The target is ribonuclease VapC from the Bacteroidota/Chlorobiota group.

Target sequence: MSVRNVVLDSSAWIEYILDGPNAGEYAKALQAPAERIIVPTVCIFEVYRSIERIVSVKEALAVTMSMQTFTVDILSEGRAREAAMISRTHALSTADAVIYATALAHNADLLTQDADFMKLPSVRYFKRSR

The site is mostly helical. It brings together target Trp13, Tyr16 and Ile17, the helix face from Lys58 to Thr69, and the loop residue Phe70.

The starting design is a 75-residue minibinder: MSKAAQFALDAVRRFARQGELEAAISFAKRFMAVQGFSDEEIREFERAVRSAPDPERAVAELFERFLEEFERRNR

In silico complex, binder last:
């Protein structure tokens, strides 16, 4: 049984942090060894911004500190170029393309609630509860 | 305990299991500062950890106790 790396996109992180309906699925994924959980810095940006607005600056700082205890992936020049190609090819936003490029670079499954990723390879899509 | 505190506690547990006591203490102290613990409380935490018979095993338990007490008095 092969254990793949894991990337949560920002939607998945926010769901986990806010304890939404799919939080349990993401909590299970986060049981993997910390070195296999890859956190793109753009996710730190998006989570911070979202949690700051919804909850508080204190909460945003707290949760993004904890995210940084996993394997943080800084946007390199090479990954930026790969993300640009991915954005064009799959009609993904800049942030989504960076996240997906990061998942591909790390041979990771991308866990997400964002339908824009739904049909892409290596994506585990969790439909948002209504 | 809040989700942020539980998430932070899990991080300290991981550092401790990996034998990274200094990283565990450093992360815990920084998290406590962000949450609004006083400098005195943070120093008390570190002192308690370092004076424990087995600091690597104590750090997460002490962090949890300090977090629970802090959240209880700030509700």
């Amino acid at each position: 049984m092969s254990v793949r790396n894991v990337v949560l996109d920002s939607s998945a992180w926010i769901e986990y942090i806010l304890d939404g309906p799919n939080a349990g699925e993401y909590a299970k994924a986060l049981q993997a060894p910390a070195e296999r959980i890859i956190v793109p810095t753009v996710c730190i940006f998006e989570v911070y911004r979202s949690i700051e607005r919804i909850v508080s600056v204190k909460e945003a700082l707290a949760v993004t500190m904890s995210m940084q205890t996993f394997t943080v992936d800084i946007l390199s020049e090479g990954r930026a170029r790969e993300a640009a190609m991915i954005s064009r090819t799959h009609a993904l936003s800049t942030a989504d393309a960076v996240i997906y490029a990061t998942a591909l670079a790390h041979n990771a499954d991308l866990l997400t609630q964002d339908a824009d990723f739904m049909k892409l390879p290596s994506v585990r899509y969790f439909k948002r509860s209504r | 305990m809040s989700k942020a505190a539980q998430f932070a506690l899990d991080a300290v547990r991981r550092f401790a299991r990996q034998g990274e006591l200094e990283a565990a203490i450093s992360f815990a102290k920084r998290f406590m500062a962000v949450q609004g613990f006083s400098d005195e409380e943070i120093r008390e935490f570190e002192r308690a950890v370092r004076s424990a018979p087995d600091p690597e095993r104590a750090v997460a338990e002490l962090f949890e106790r300090f977090l629970e007490e802090f959240e209880r008095r700030n509700r």

On the binder's first helix, Phe7 sits among target Trp13, Tyr16, Val63, Ser66, Met67 and Phe70. Its second helix lies along target Ala62, Met65 and Thr69.

All structures and outcomes here are computed, with nothing measured in a laboratory. Each mutant is compared with the parent sequence, the best design up to that point, and its swaps carry forward only where stated.

## Mutant 1

Against the target, p.Phe27Asn + p.Phe31Leu makes for a far worse predicted binder. On the second helix, Phe27 rests against target Met65, Ser66 and Thr69, whereas the small, polar asparagine only grazes Thr69. Leu31 still meets target Ala62, so lost packing at position 27 is the likelier cause, although neither swap is tested alone.

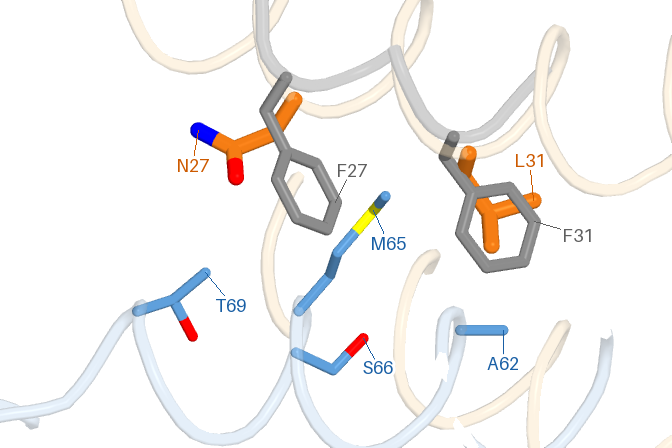
The swaps p.Phe27Asn + p.Phe31Leu beside target Ala62, Met65, Ser66 and Thr69, with old side chains gray, new ones orange and target residues blue. The close-ups each come from a single predicted structure, whose polar contacts are dashed; the text goes by what most predictions agree on, which may be fewer bonds.

## Mutant 2

Introduce p.Ala11Ile and what you get is no real shift in predicted binding. This first-helix position keeps target Thr69 and adds Phe70. Meanwhile, binder Arg14 leaves those residues to hydrogen-bond with the backbone of target Leu30 and Ala32, and binder Phe15 loses target Thr69. The gains and losses may cancel.

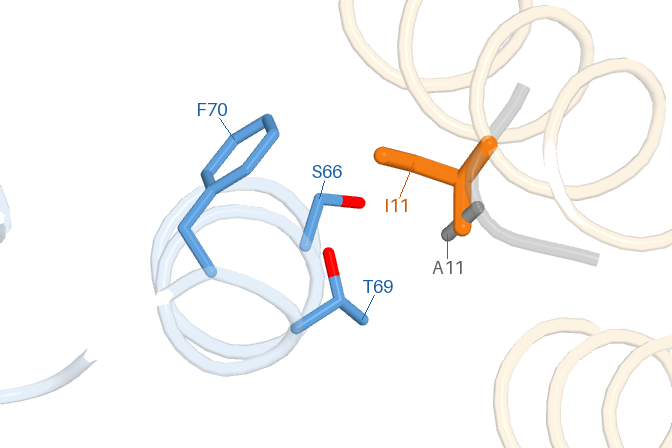
The swap p.Ala11Ile beside target Ser66, Thr69 and Phe70.

## Mutant 3

In silico, p.Val34Phe should lower affinity for the target. Val34, on the second helix, brushes target Lys58, Leu61, Ala62 and Met65, while phenylalanine settles against Met65. The ring may be too bulky here, but the contacts do not clearly explain the decline.

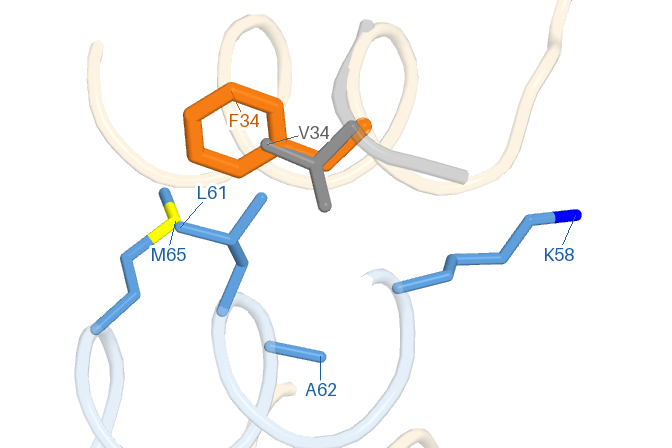
The swap p.Val34Phe beside target Lys58, Leu61, Ala62 and Met65.

## Mutant 4

With p.Lys3Leu, this binder is predicted to grip the target worse. Lys3, at the start of the first helix, lies against target Tyr16 and Ile17. Leucine moves to target Leu18 and Asp19, and a hydrophobic group beside a carboxylate may be a poor exchange.

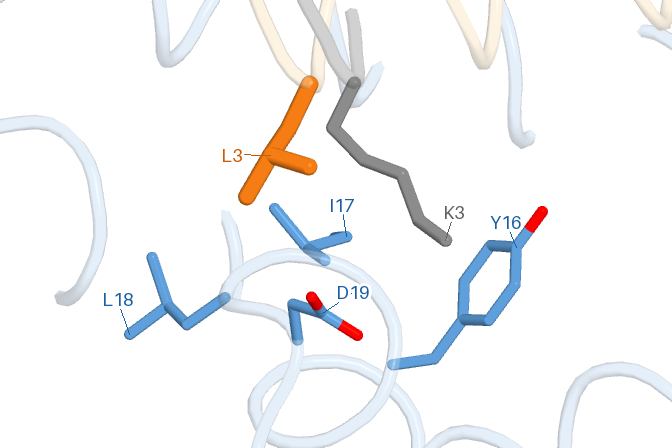
The swap p.Lys3Leu beside target Tyr16, Ile17, Leu18 and Asp19.

## Mutant 5

Introduced into the binder, p.Ala8Gln + p.Gln35Asn gives a predicted affinity that is severely compromised. In the parent sequence, Ala8 skims target Ser66 and Gln35 makes a backbone hydrogen bond with target Lys58. The mutant cannot be placed reliably on the target, so crowding at position 8 is only a guess.

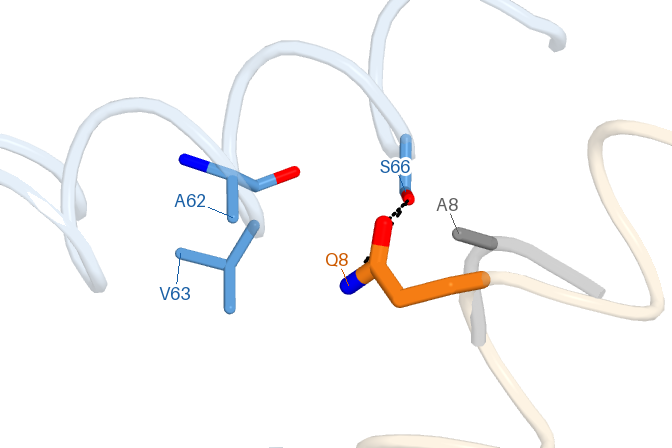
The swap p.Ala8Gln beside target Ala62, Val63 and Ser66.

## Mutant 6

According to the prediction, the p.Ala8Val variant binds the target far worse than the parent sequence. Valine presses on target Ser66, which alanine hardly reaches. Binder Lys3 and Ala4 gain contacts, but Lys3 loses target Ile17, Phe7 loses target Met67, and Arg14 loses target Phe70. The branched side chain probably nudges the first helix out of its seat.

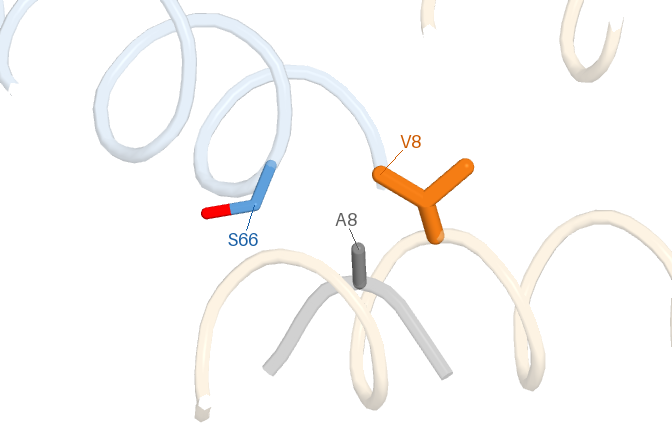
The swap p.Ala8Val beside target Ser66.

## Mutant 7

Against the target, p.Ala4Val + p.Ala8Lys makes for a much poorer modelled binder. Ala4 lightly touches target Glu59, Ala62 and Val63, one helical turn from where Ala8 faces target Ser66. No trustworthy arrangement emerges for the mutant. This face of the first helix may have little room for larger side chains.

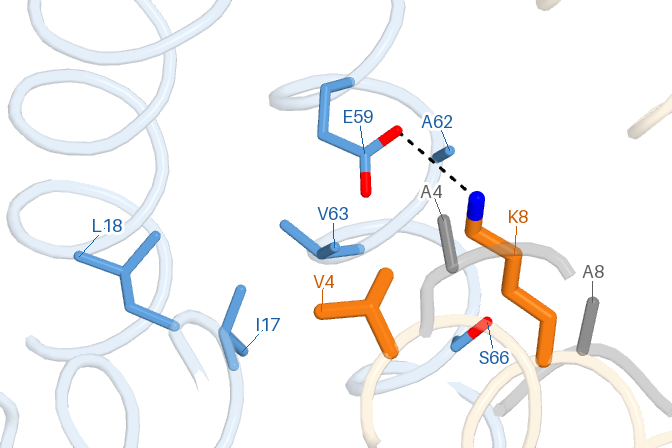
The swaps p.Ala4Val + p.Ala8Lys beside target Glu59, Ala62, Val63 and Ser66.

## Mutant 8

Introduce p.Ala11His and what you get is a steep decline in predicted binding. Ala11 sits against target Thr69, but with histidine the binder's placement becomes uncertain. Since isoleucine is tolerated here, the ring's shape or polarity is a likelier problem than simply outgrowing alanine.

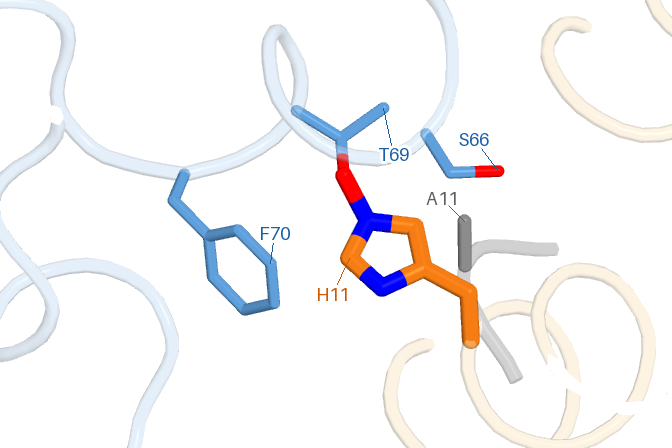
The swap p.Ala11His beside target Ser66, Thr69 and Phe70.

## Mutant 9

In silico, p.Arg30Leu + p.Phe31Tyr should leave affinity about the same. Leucine leans on target Met65 as arginine does, suggesting that this contact needs hydrocarbon more than charge. Tyrosine keeps target Ala62 and adds Met65, with no evident net benefit.

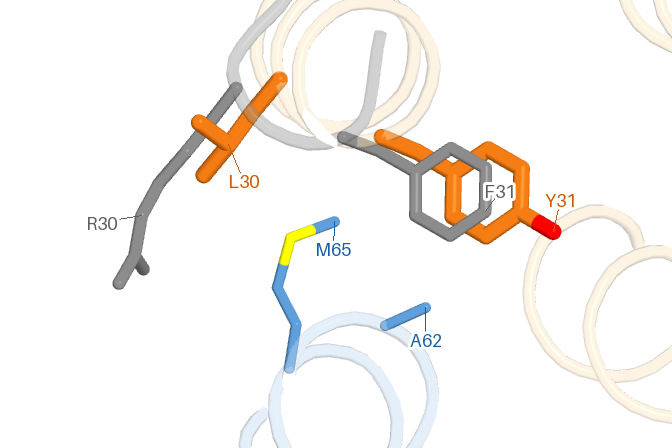
The swaps p.Arg30Leu + p.Phe31Tyr beside target Ala62 and Met65.

## Mutant 10

With p.Gln18Glu + p.Gln35Met, this binder is expected to grip the target better, and both swaps join the parent sequence. Position 35, on the second helix, trades a backbone hydrogen bond with target Lys58 for packing against it, plausibly because methionine suits lysine's hydrocarbon stem. Gln18 grazes target Glu35, and Glu18 puts a like charge near it. That looks unfavorable, so methionine is the likelier contributor, though it is not tested alone.

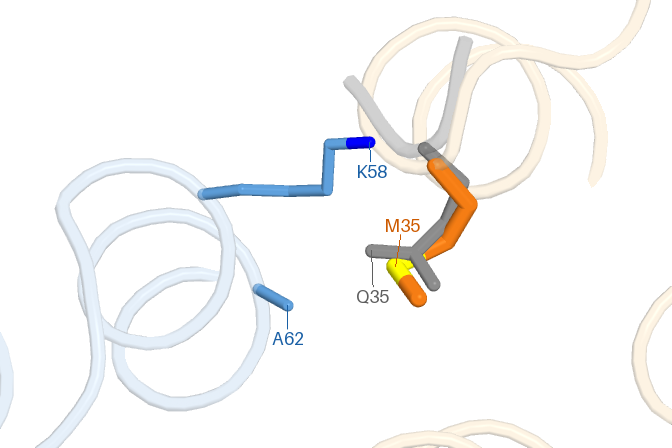
The swap p.Gln35Met beside target Lys58 and Ala62.

## Mutant 11

Introduced into the binder, p.Asp10His + p.Phe31Tyr gives a computed affinity that is roughly conserved. Asp10, on the first helix, only skims target Tyr16, and histidine finds no stable partner. Tyrosine covers target Ala62 and Met65, as Phe31 now does, so the interface changes little.

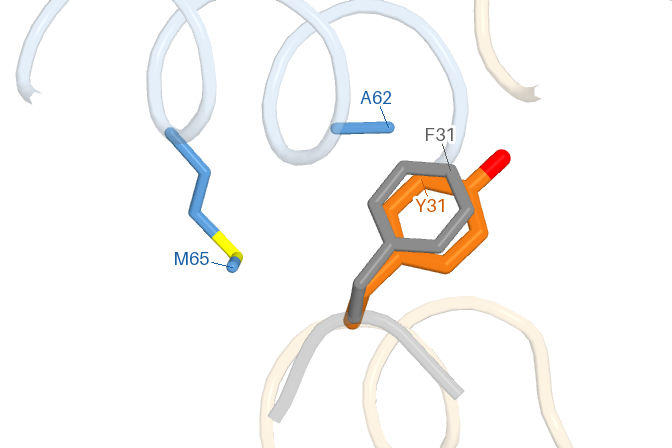
The swap p.Phe31Tyr beside target Ala62 and Met65.

## Mutant 12

According to the prediction, the p.Arg14Leu + p.Phe31Met variant binds far worse than the parent sequence. Arg14 hydrogen-bonds to target Thr69 and lies against Phe70, while binder Phe31 covers target Ala62 and Met65. The mutant has no dependable placement. Leucine's side chain cannot hydrogen-bond, which may matter, but either swap could be responsible.

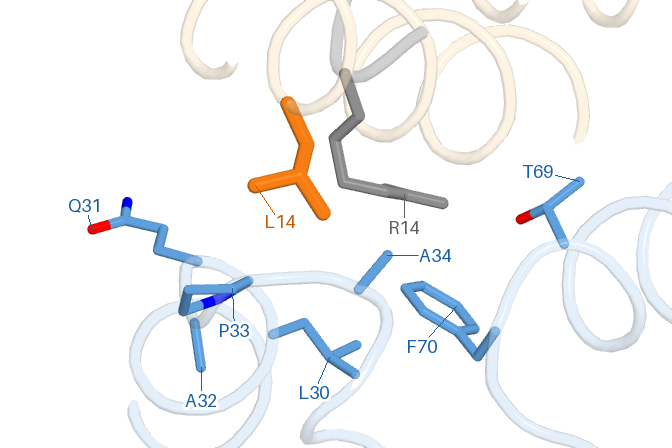
The swap p.Arg14Leu beside target Leu30, Ala32, Thr69 and Phe70.

## Mutant 13

Against the target, p.Glu18Gln + p.Val34Ile makes for an essentially unchanged binder in the prediction. Glutamine removes the like charge near target Glu35 and makes no lasting contact. Isoleucine keeps valine's contact with target Ala62 and adds Met65. This hints that binder Glu18 is dispensable, although the swaps could offset each other.

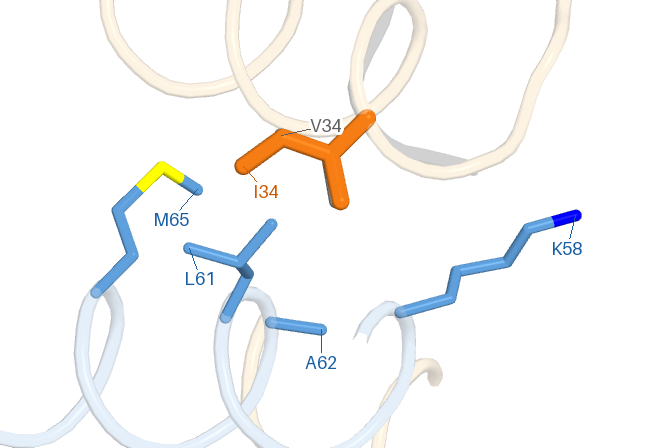
The swap p.Val34Ile beside target Lys58, Leu61, Ala62 and Met65.

## Mutant 14

Introduce p.Ala8Gly + p.Ala11Ile and what you get is an improvement in predicted binding, so both swaps carry forward. Glycine, like alanine, only brushes target Ser66, while position 11 extends from target Thr69 to Ser66 and Phe70. Binder Arg14 again switches to the backbone of target Leu30 and Ala32. Binder Val34 gains target Leu61, and Glu18 no longer sits near target Glu35.

Isoleucine alone is neutral in mutant 2, so glycine may give the helix room to seat it. The parent sequence also differs between those tests, which leaves the credit uncertain.

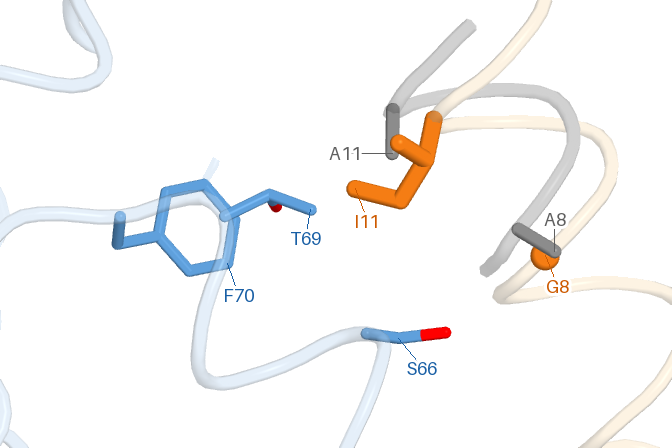
The swaps p.Ala8Gly + p.Ala11Ile beside target Ser66, Thr69 and Phe70.

## Mutant 15

In silico, p.Arg14Ala + p.Phe31Met should sharply lower affinity. Alanine gives up arginine's hydrogen bonds to the backbone of target Leu30 and Ala32, with nothing steady in return. Met31 retains target Ala62 and Met65. The contacts point to arginine's loss, but both mutants lacking it also carry Met31, so the effects cannot be separated.

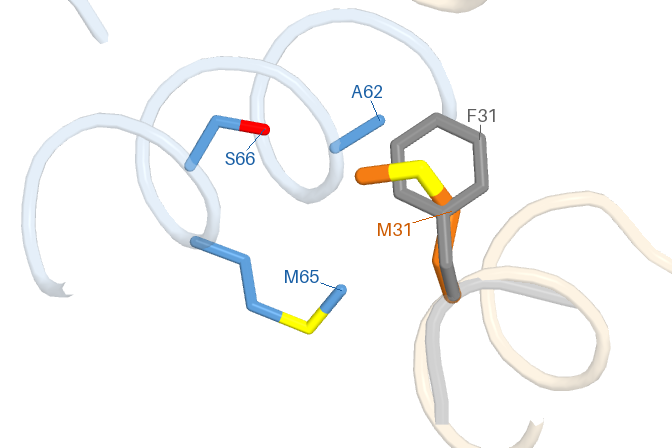
The swap p.Phe31Met beside target Ala62, Met65 and Ser66.

## Mutant 16

With p.Lys3Pro, this binder is predicted to grip the target better, and the swap is kept. Position 3 shifts from target Tyr16 and Ile17 to Ile17 and Leu18. Hydrogen bonds appear between binder Ser2 and target Glu59, binder Asp10 and target Tyr16, and, through backbone, binder Met35 and target Lys58. Proline often suits a helix's first turn and may steady this one. Unlike leucine, it also keeps target Ile17.

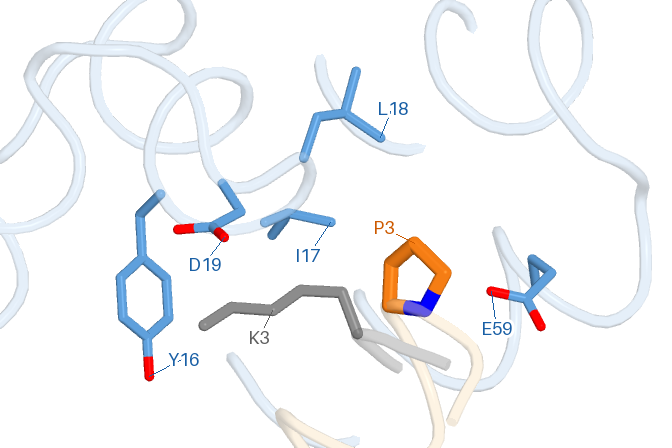
The swap p.Lys3Pro beside target Tyr16, Ile17, Leu18 and Glu59.

## Mutant 17

Introduced into the binder, p.Phe27Ile + p.Phe31Trp gives a modelled affinity that is badly compromised. Isoleucine scarcely reaches target Met65 and Thr69, where phenylalanine covers both plus Ser66. Trp31 keeps target Ala62 and Met65, but binder Ile11, Phe15 and Val34 lose packing. The missing ring at position 27 is again suspect, though tryptophan's bulk may contribute.

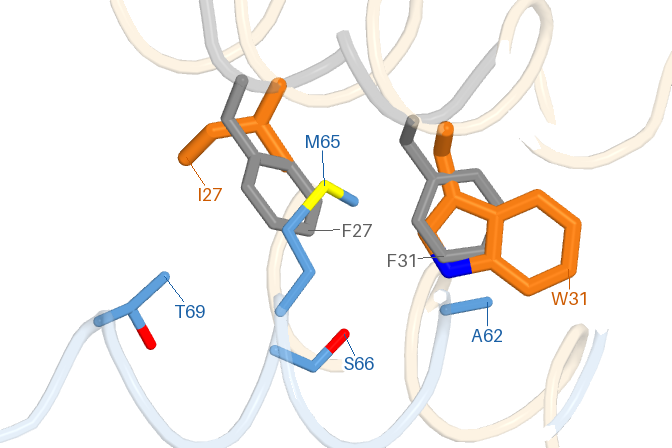
The swaps p.Phe27Ile + p.Phe31Trp beside target Ala62, Met65, Ser66 and Thr69.

## What the target wants

The best design is mutant 16, carrying p.Lys3Pro + p.Ala8Gly + p.Ala11Ile + p.Gln18Glu + p.Gln35Met. It is predicted to bind far better than the start, with a confidently modelled interface.

Final sequence: MSPAAQFGLDIVRRFAREGELEAAISFAKRFMAVMGFSDEEIREFERAVRSAPDPERAVAELFERFLEEFERRNR

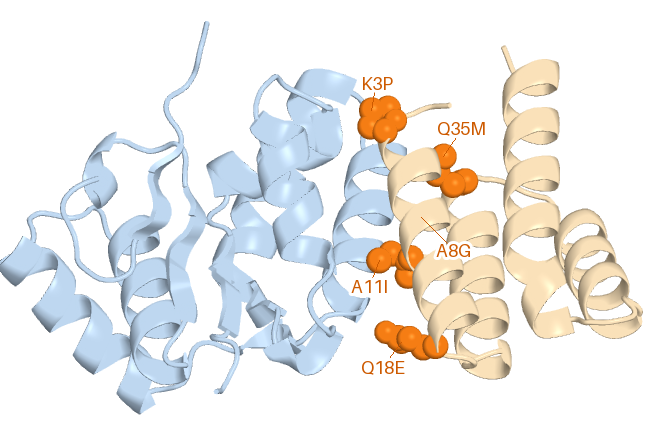
The final complex, with the target pale blue, the binder pale orange and side chains that differ from the start as orange spheres.

On the binder's first helix, the predictions favor proline at position 3 against target Ile17 and Leu18, and glycine at 8 paired with isoleucine at 11 over target Ser66, Thr69 and Phe70. Binder Arg14 supplies long-reaching hydrogen bonds to the target backbone, and Phe7, never varied, appears to be the aromatic anchor.

On the second helix, they favor phenylalanine at 27 across target Met65, Ser66 and Thr69, phenylalanine or tyrosine at 31, valine or isoleucine at 34, and probably methionine at 35 against target Lys58.

They disfavor leucine at 3, anything tried that is larger than alanine at 8, histidine at 11 and phenylalanine at 34. Replacing binder Arg14 or Phe27 also looks risky, although that evidence comes entirely from paired swaps.